# Designing a minibinder against an Alteromonadaceae response regulator

A site that mixes hydrocarbon with charge poses two problems at once: nonpolar side chains need covering, while charged groups need partners or continued access to water. This site, on a response regulator transcription factor from Alteromonadaceae, combined aliphatic and aromatic residues with acids and bases. All structures and outcomes here were predicted by computation and judged at the interface, not measured.

Target, possibly one domain of the full protein: MRILLVDDDPTIIEVFEMHIQHYYKDCFICSATNGIEALEMCRDNTFDLVLTDGKMPKMDGVELSKELKEINYSGVIILLTGYHEMNDGSNLEEFGIAKVLLKPVKLEDVRACIDLVRDKLSSNRQN

Starting binder, 89 residues: MAERFKKIELLGMEKEGDKLIFEIKAGGEETKVTIDENTLEVEADENLTGKLKKEHFDMFLSAFEDGDKEAIVFLLIALLRNIAREKNQ

Here is the predicted structure of the unmutated complex.
């Protein structure tokens, strides 16, 4: 399973990388510090999961998600946000966002997102 | 310095007034890490001090309230390594 972490905060990236690698030995993890870098990496790579911060310089997480939706990107997009999006919450599917995690993000919720994507990948293969 | 915090053993955690207090063992030494919820200041020893972003503190507080010791360890490793890299060279 291939994961892209998109956040301009190196502390957050390090916490998530250590946590994910501790629980998921078979995950390959890349990181990007803004939406433009993330978009370029997604054009060159297939990620099963993109965990993106909502607020970032240059291109934010919502803009990134819309760009990925326009190219029919196969990866699941999950947004991390510090604000309740009362007016925008109803537009998640239109933005290409599968799920939103509210900050402060709990590490158990990151695992739940990974498990959700793994289950989706297993269902597509049909045992 | 930053290398010291690659691996942390959490010995205890508590909240006293406005402070989160973590007792740890890192690099063979026991240390007390304090985080002030009002100033967001971090103190691990005389030469290892810094300031959290609010987001980082909120993650510590959330993990503390849940009793999630494993999350606390991951947060402490990342925080203390970054502080050590920036301040102690």
């Amino acid at each position: 399973m291939r994961i892209l972490l998109v956040d301009d905060d190196p502390t957050i990236i390090e916490v998530f990388e250590m946590h994910i690698q501790h629980y998921y030995k078979d995950c390959f993890i890349c990181s990007a510090t803004n939406g433009i870098e993330a978009l370029e990496m997604c054009r060159d790579n297939t990620f099963d999961l993109v965990l993106t911060d909502g607020k970032m310089p240059k291109m934010d997480g919502v803009e990134l998600s819309k760009e990925l939706k326009e190219i029919n990107y196969s990866g699941v997009i999950i947004l991390l946000t510090g604000y309740h999006e009362m007016n925008d919450g109803s537009n998640l599917e239109e933005f290409g966002i599968a799920k939103v995690l509210l900050k402060p993000v709990k590490l158990e919720d990151v695992r739940a997102c990974i498990d959700l994507v793994r289950d989706k990948l297993s269902s597509n293969r049909q045992n | 310095m930053a290398e010291r915090f690659k691996k942390i053993e959490l010995l205890g955690m508590e909240k006293e007034g406005d402070k989160l207090i973590f007792e740890i063992k890192a690099g063979g030494e026991e240390t007390k890490v304090t985080i002030d919820e009002n100033t967001l200041e971090v103190e691990a020893d005389e030469n290892l001090t810094g300031k959290l972003k609010k987001e980082h503190f909120d993650m510590f507080l959330s993990a503390f309230e849940d009793g999630d010791k494993e999350a606390i360890v991951f947060l402490l490793i990342a925080l203390l390594r970054n502080i050590a890299r920036e301040k102690n060279q």

The binder presented two helices. The first, with the loop before it, met target Asp9, Thr11, Ile12 and the loop around Pro104. The second ran along the target helix from Thr11 to Tyr23 and also touched target Leu107. Each round made replacements in the incumbent, the best binder up to that point.

Round 1. Glu55Leu, Asp66Tyr, Arg81Asn and Asn82Thr came out far behind in the prediction. Binder residues 55, 66 and 81 had formed salt bridges with target Lys103, Lys106 and Glu14, respectively, and Asn82 had hydrogen-bonded to target Thr11. No reliable complex emerged, plausibly because neutral side chains could not sustain those charge pairs.

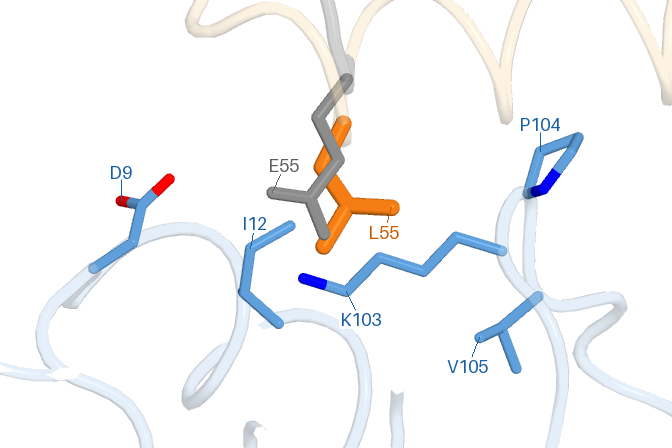
Glu55Leu near target Asp9, Lys103 and Pro104, with the old side chain gray, the new one orange and target residues blue. Only one of the repeated predictions is pictured each time, with dashes for its possible hydrogen bonds; the text counts only contacts that most of the models share.

Round 2. With Glu70Ile and Leu75Phe, predicted binding was essentially unchanged, and the incumbent stayed. In the second helix, Ile70 rested against target His22 and Tyr23 but could not make the glutamate's hydrogen bonds to them. Phe75 kept the contact with target Val15 and also reached target Leu107. Added packing may have offset the lost polar bonds.

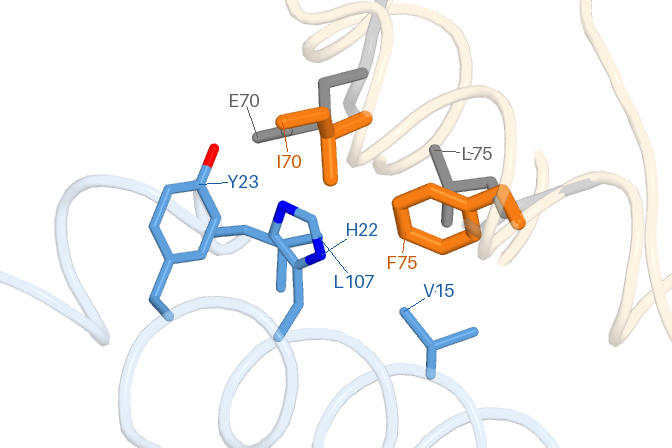
Glu70Ile and Leu75Phe beside target Val15, His22, Tyr23 and Leu107.

Round 3. Glu55Pro, Met59Pro, Leu75Phe and Ala78Arg made predicted binding much weaker, leaving the binder's placement uncertain. Proline lacks a backbone amide hydrogen and may have disturbed the first helix, where Glu55 had met target Lys103 and Met59 target Ile12. Arginine also demanded far more room than the alanine beside target Glu14.

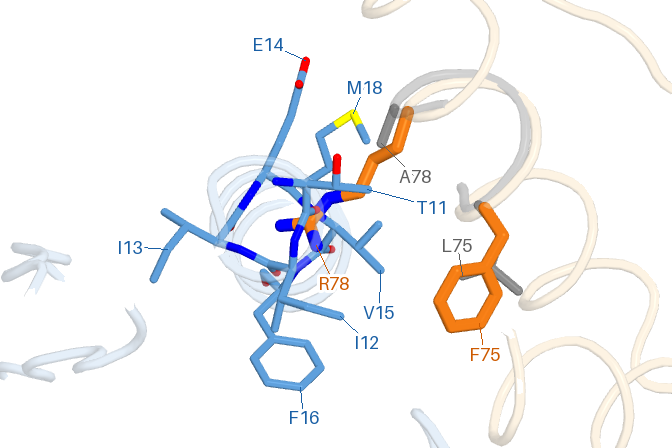
Ala78Arg and Leu75Phe laid onto the earlier design's pose, near target Glu14, Val15 and Met18.

Round 4. The variant with Glu55Asp, Asp66Asn, Glu70Asn and Leu75Met fell behind in the prediction. The shorter Asp55 lost target Lys103, neutral Asn66 only brushed target Lys106, and binder Arg85 lost its bridge to target Glu14. Asn70 kept its hydrogen bonds and Met75 its packing. A new bridge from binder Asp68 to target Arg111 apparently did not compensate.

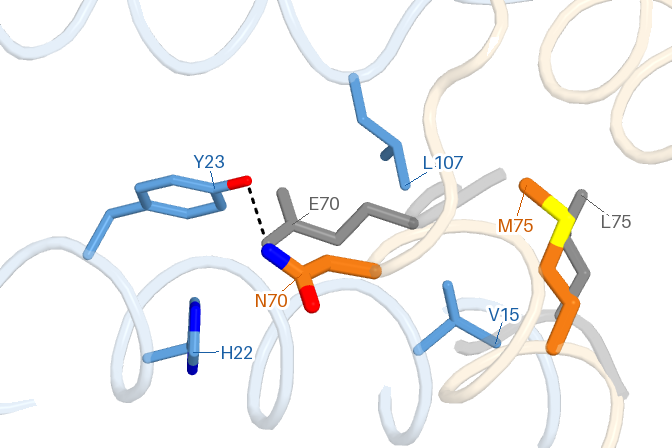
Glu70Asn and Leu75Met with target Val15, His22, Tyr23 and Leu107.

Round 5. Predicted binding weakened with Met59Leu and Phe74Leu. Leu59 lay against target Pro104 instead of Ile12. The Phe74 ring had spanned target Met18, His19, His22 and Leu107, whereas leucine reached only Met18 and His19. Both replacements stayed nonpolar, which suggested that shape and reach mattered as well as hydrophobicity.

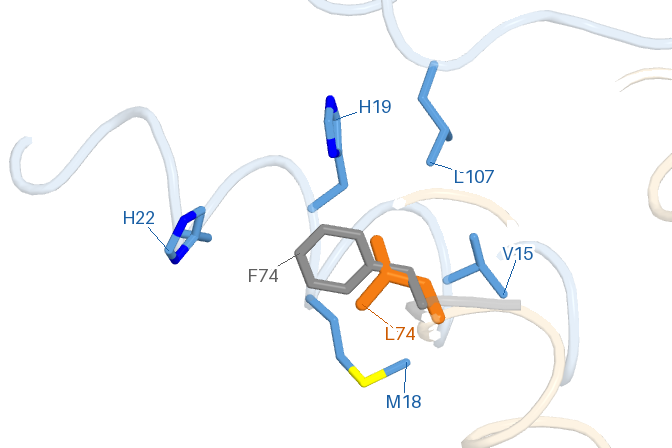
Phe74Leu among target Met18, His19, His22 and Leu107.

Round 6. Glu55Ser, Asp58Glu, Ser62Ala and Arg81Leu finished far behind in the prediction. Ser55 lost target Lys103, and Leu81 had no charge to offer target Glu14. Ala62 packed against target Pro104, which Glu58 only grazed, while binder Lys53 switched from target Asp9 to Asp8. The broken charge pairs were a likely cost.

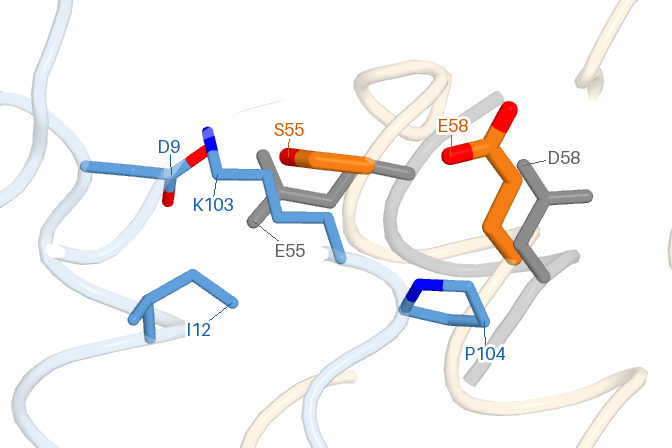
Glu55Ser and Asp58Glu near target Asp9, Lys103 and Pro104.

Round 7. Ala71Ser, Ala78Gly, Arg81Lys and Asn82Gln came out ahead in the prediction and together gave the new incumbent. Lys81 preserved the salt bridge to target Glu14 and added packing against it, while Ser71 still met target Leu107. Gly78 lightly touched target Thr11, Val15 and Met18, perhaps letting the helices fit more closely. The gain came despite lost hydrogen bonds from position 82 to target Thr11 and from binder Glu70 to target His22, and no single replacement could be credited.

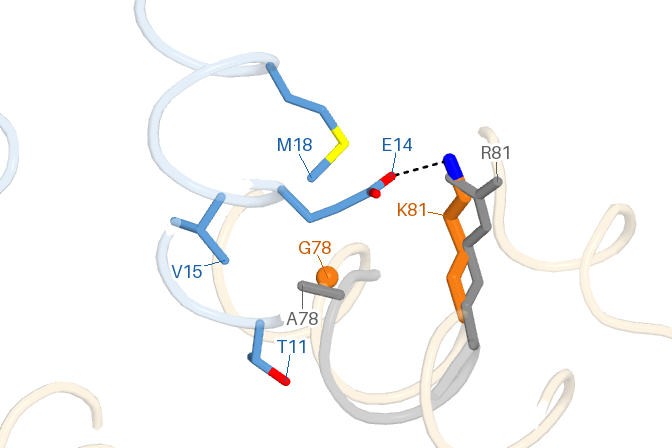
Ala78Gly and Arg81Lys facing target Thr11, Glu14, Val15 and Met18.

Round 8. Predicted binding was much weaker with Asp58Gln, Phe74Arg, Leu79Pro and Lys81Tyr, and no dependable arrangement was found. The set replaced the ring on target Met18 with a charge, removed the lysine paired with target Glu14 and put proline inside the second helix. Any of these could have mattered, as could the change beside target Pro104.

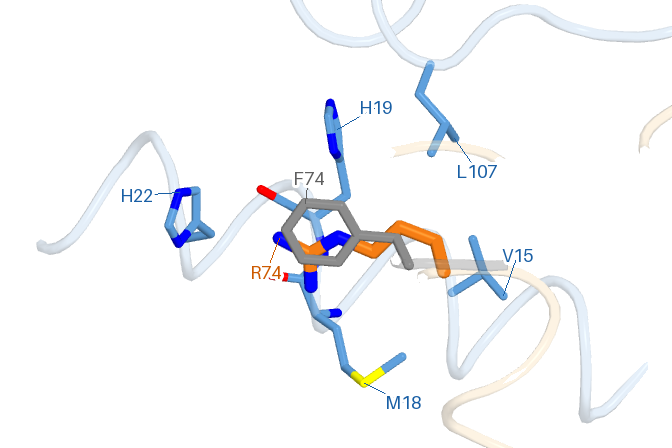
Phe74Arg laid onto the earlier design's pose, among target Met18, His19 and His22.

Round 9. Glu3Asp, Phe5Tyr, Asp58Glu and Ser62Phe put the variant far behind in the prediction. Binder positions 3 and 5 stayed off the interface, and Glu58 still packed against target Pro104. Phe62 packed against target Pro104 and Lys106, which serine had scarcely reached, while binder Glu70 lost its packing on target Tyr23. These contacts did not explain so large a loss.

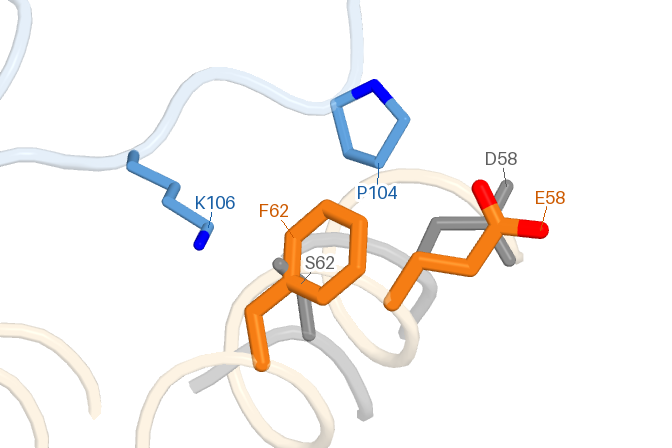
Ser62Phe and Asp58Glu beside target Pro104 and Lys106.

Round 10. Met59Ser, Phe74Asp, Gly78Leu and Leu79Tyr greatly weakened predicted binding, and the model gave no trustworthy complex. Small polar groups replaced the side chains covering target Ile12, Pro104 and Met18. Meanwhile, bulk arrived at positions 78 and 79, near target Thr11. Lost nonpolar cover and crowding were both plausible causes.

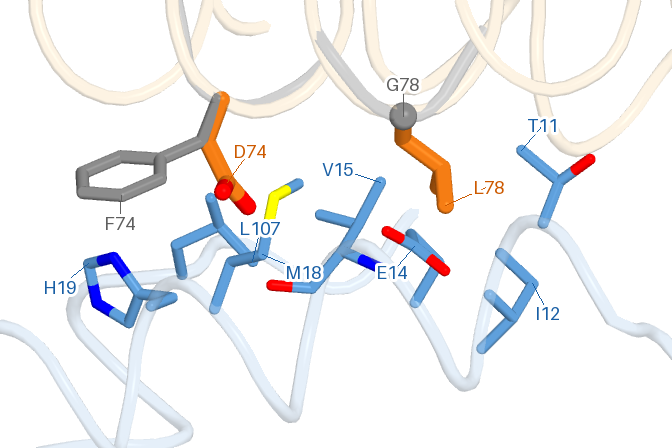
Phe74Asp and Gly78Leu laid onto the earlier design's pose, near target Thr11, Val15, Met18 and His19.

Round 11. The prediction placed Lys53Leu, Asp58Arg, Phe74Tyr and Gln82Met far behind, without a credible docking. Leucine removed the charge paired with target Asp9, and arginine reversed the charge beside target Pro104, near the target's lysines. Gln82 had made only faint contacts. Tyrosine kept a ring at 74, but the cost of its hydroxyl could not be separated from the rest.

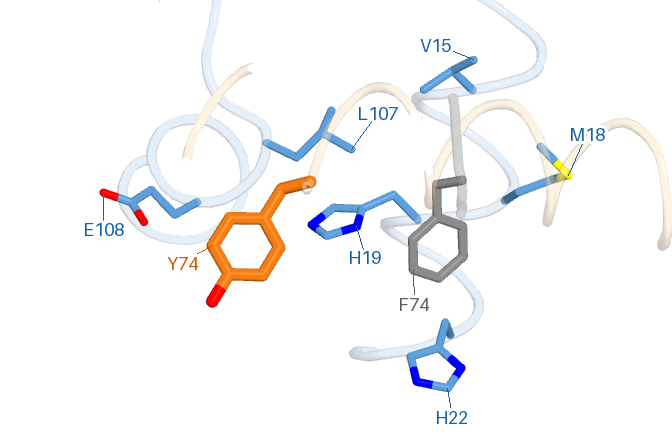
Phe74Tyr laid onto the earlier design's pose, near target Met18, His19, His22 and Leu107.

Round 12. With His56Asp, Glu70Tyr, Ser71Ala and Leu79Phe, predicted binding dropped sharply and the binder's position became unclear. His56 had hydrogen-bonded to target Asp9 and packed against target Thr11 and Ile12, so an aspartate there may have been repelled. Larger rings also arrived beside target Tyr23 and Thr11, while Ala71 merely restored the starting residue.

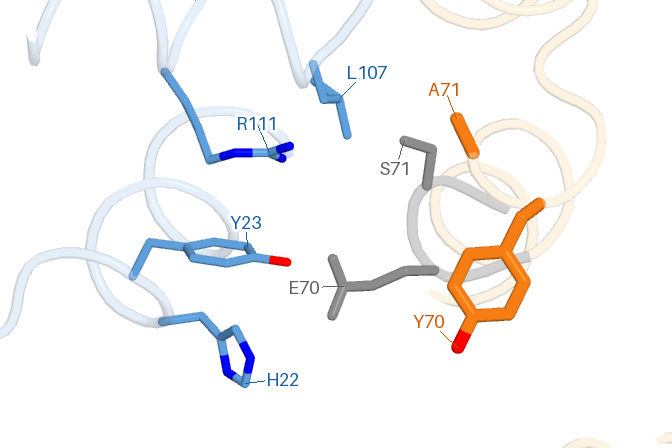
Glu70Tyr and Ser71Ala laid onto the earlier design's pose, beside target His22, Tyr23 and Leu107.

Round 13. Ser71Gly, Leu79Arg, Lys81Leu and Gln82Asn trailed by a wide margin in the prediction. Arg79 gained a hydrogen bond and packing with target Thr11, but Gly71 nearly lost target Leu107 and Asn82 made only faint contacts. Leu81 again gave up the salt bridge to target Glu14, suggesting that hydrocarbon alone served that acid poorly.

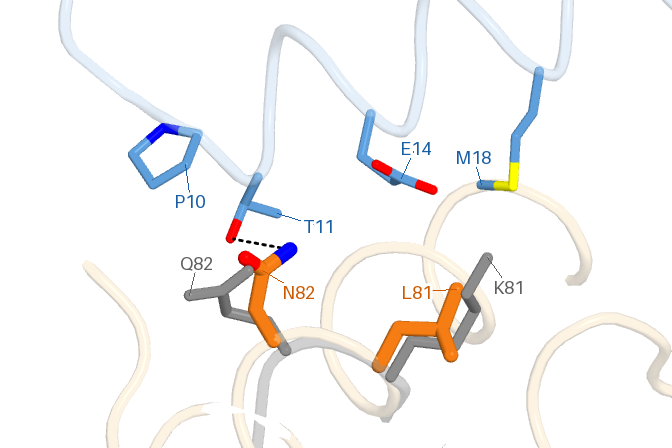
Gln82Asn and Lys81Leu near target Pro10, Thr11, Glu14 and Met18.

Round 14. Phe60Val and Leu79Ile strengthened predicted binding, and this variant became the incumbent. Position 60, in the first helix, had no lasting target contact before or after, and Ile79 skimmed target Thr11 just as leucine had. The contacts left the gain unexplained, although altered packing within the binder was one possibility.

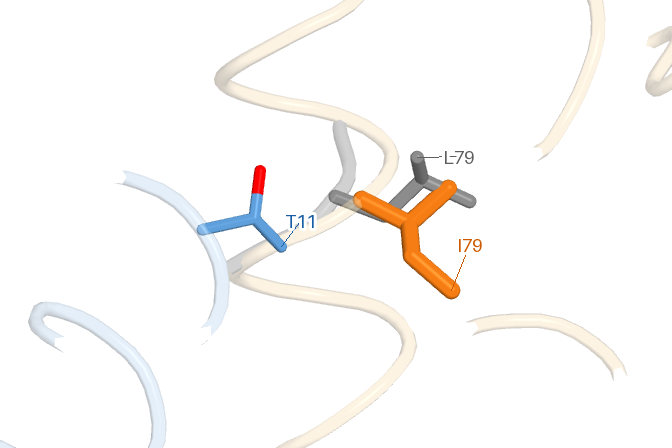
Leu79Ile beside target Thr11.

Round 15. Ser62Ile, Asp66Glu, Phe74Gln and Gln82His came out behind in the prediction. Ile62 added packing against target Pro104 and Lys106, and His82 remained marginal. Glu66 kept the bridge to target Lys106 but approached the like charge of target Glu108. Gln74 hydrogen-bonded to target His19 yet lost target His22, again suggesting the value of a broad ring.

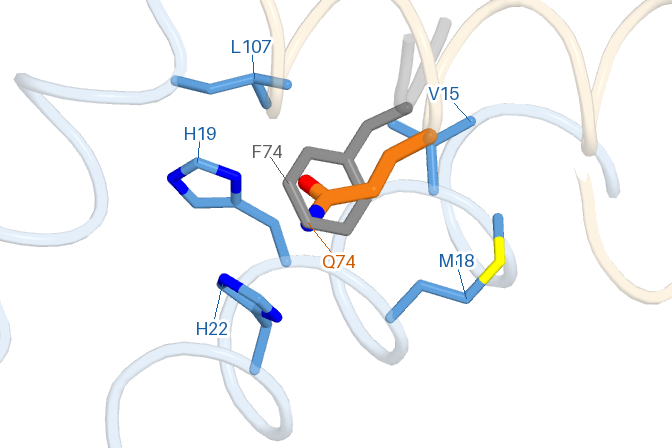
Phe74Gln among target Met18, His19 and His22.

Round 16. Phe5Tyr and Lys54Ser left predicted binding about level, so neither was kept. Neither position, in an early loop and the first helix respectively, engaged the target consistently before or after. Binder His56 gained packing against target Asp9, to no evident benefit.

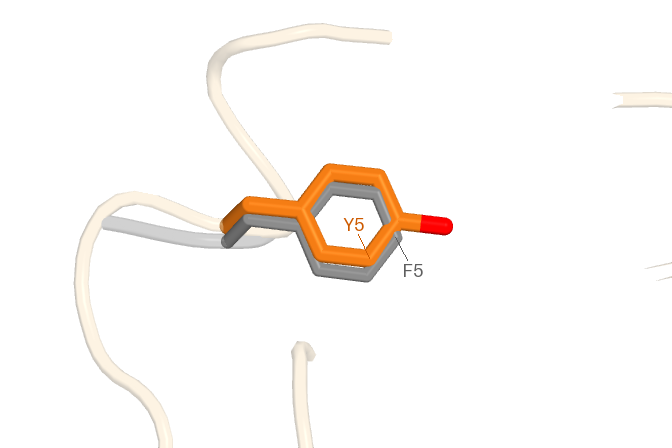
Phe5Tyr, with no target residue close enough to be drawn.

Round 17. Predicted binding was weaker with Met59Val and Gln82Tyr. Methionine had packed against target Ile12 and Pro104, whereas the shorter valine only grazed target Pro104 and Val105. Tyr82 packed against target Thr11, but binder Lys53 lost its bridge to target Asp9, and Glu55 and His56 lost packing. Shortening residue 59 may have unsettled this end of the interface.

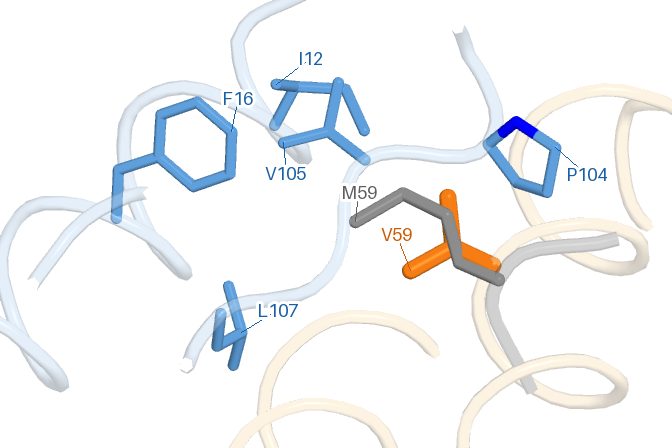
Met59Val near target Ile12, Pro104 and Val105.

Round 18. Ile35Met and Gly67Asn made no appreciable difference in the prediction, and the incumbent remained. Position 35 lay in a strand and 67 in the loop between the helices, both without steady target contact. Binder Leu75 packed more firmly against target Val15, with no evident advantage.

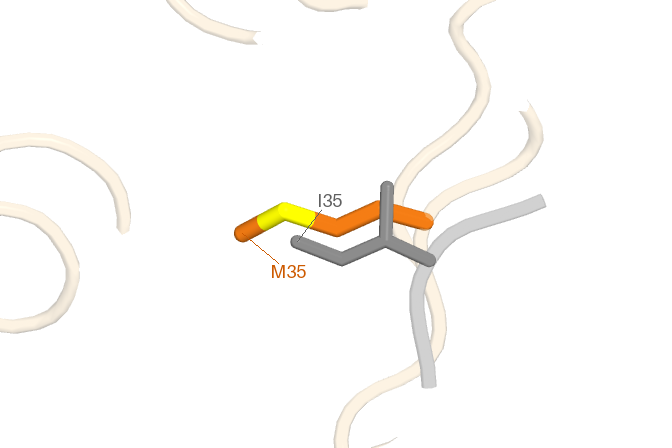
Ile35Met, with no target residue near enough to appear.

Round 19. Asp66Ser, Asp68Asn, Leu75Met and Gln82Asn fell behind in the prediction. Asn68 turned a like-charge approach to target Glu108 into a hydrogen bond, Met75 packed against target Val15, and Asn82 stayed peripheral. Ser66, however, lost the salt bridge to target Lys106, which may have outweighed those gains.

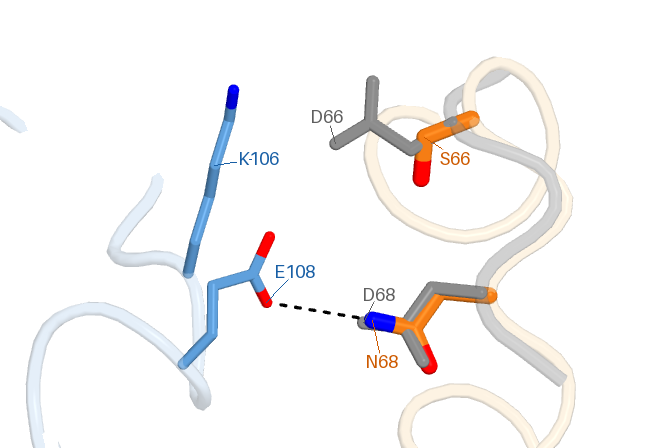
Asp68Asn and Asp66Ser beside target Lys106 and Glu108.

The best design overall came from round 14 and carried Phe60Val, Ala71Ser, Ala78Gly, Leu79Ile, Arg81Lys and Asn82Gln. It came out ahead of the start in the prediction, and its interface was modelled with confidence.

Final binder: MAERFKKIELLGMEKEGDKLIFEIKAGGEETKVTIDENTLEVEADENLTGKLKKEHFDMVLSAFEDGDKESIVFLLIGILKQIAREKNQ

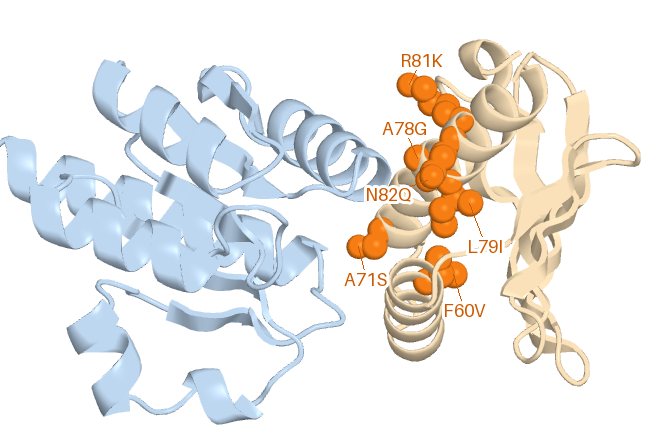
The whole final complex, with the target pale blue, the binder pale orange and side chains that differ from the start as orange spheres.

Because replacements always came in groups, the preferences at individual positions remained inferences. The predictions favored a nonpolar center: a long, flexible Met59 against target Ile12 and Pro104, and the Phe74 ring across target Met18, His19 and His22, with binder Ile77 also on Met18. Every variant that changed position 59 or 74 fell behind.

Around that center, they favored complementary charges: binder Lys53 for target Asp9, Glu55 for target Lys103, Asp66 for target Lys106, and Lys81 and Arg85 for target Glu14. Binder His56 added a hydrogen bond to target Asp9, and Asp58 rested against target Pro104. Position 70, beside target Tyr23, appeared more tolerant. Small residues suited positions 71 and 78, and an aliphatic one suited 79.

The predictions argued against helical prolines, bulk at 62 or 78, and giving up established salt bridges, even when the variant gained packing or a hydrogen bond elsewhere.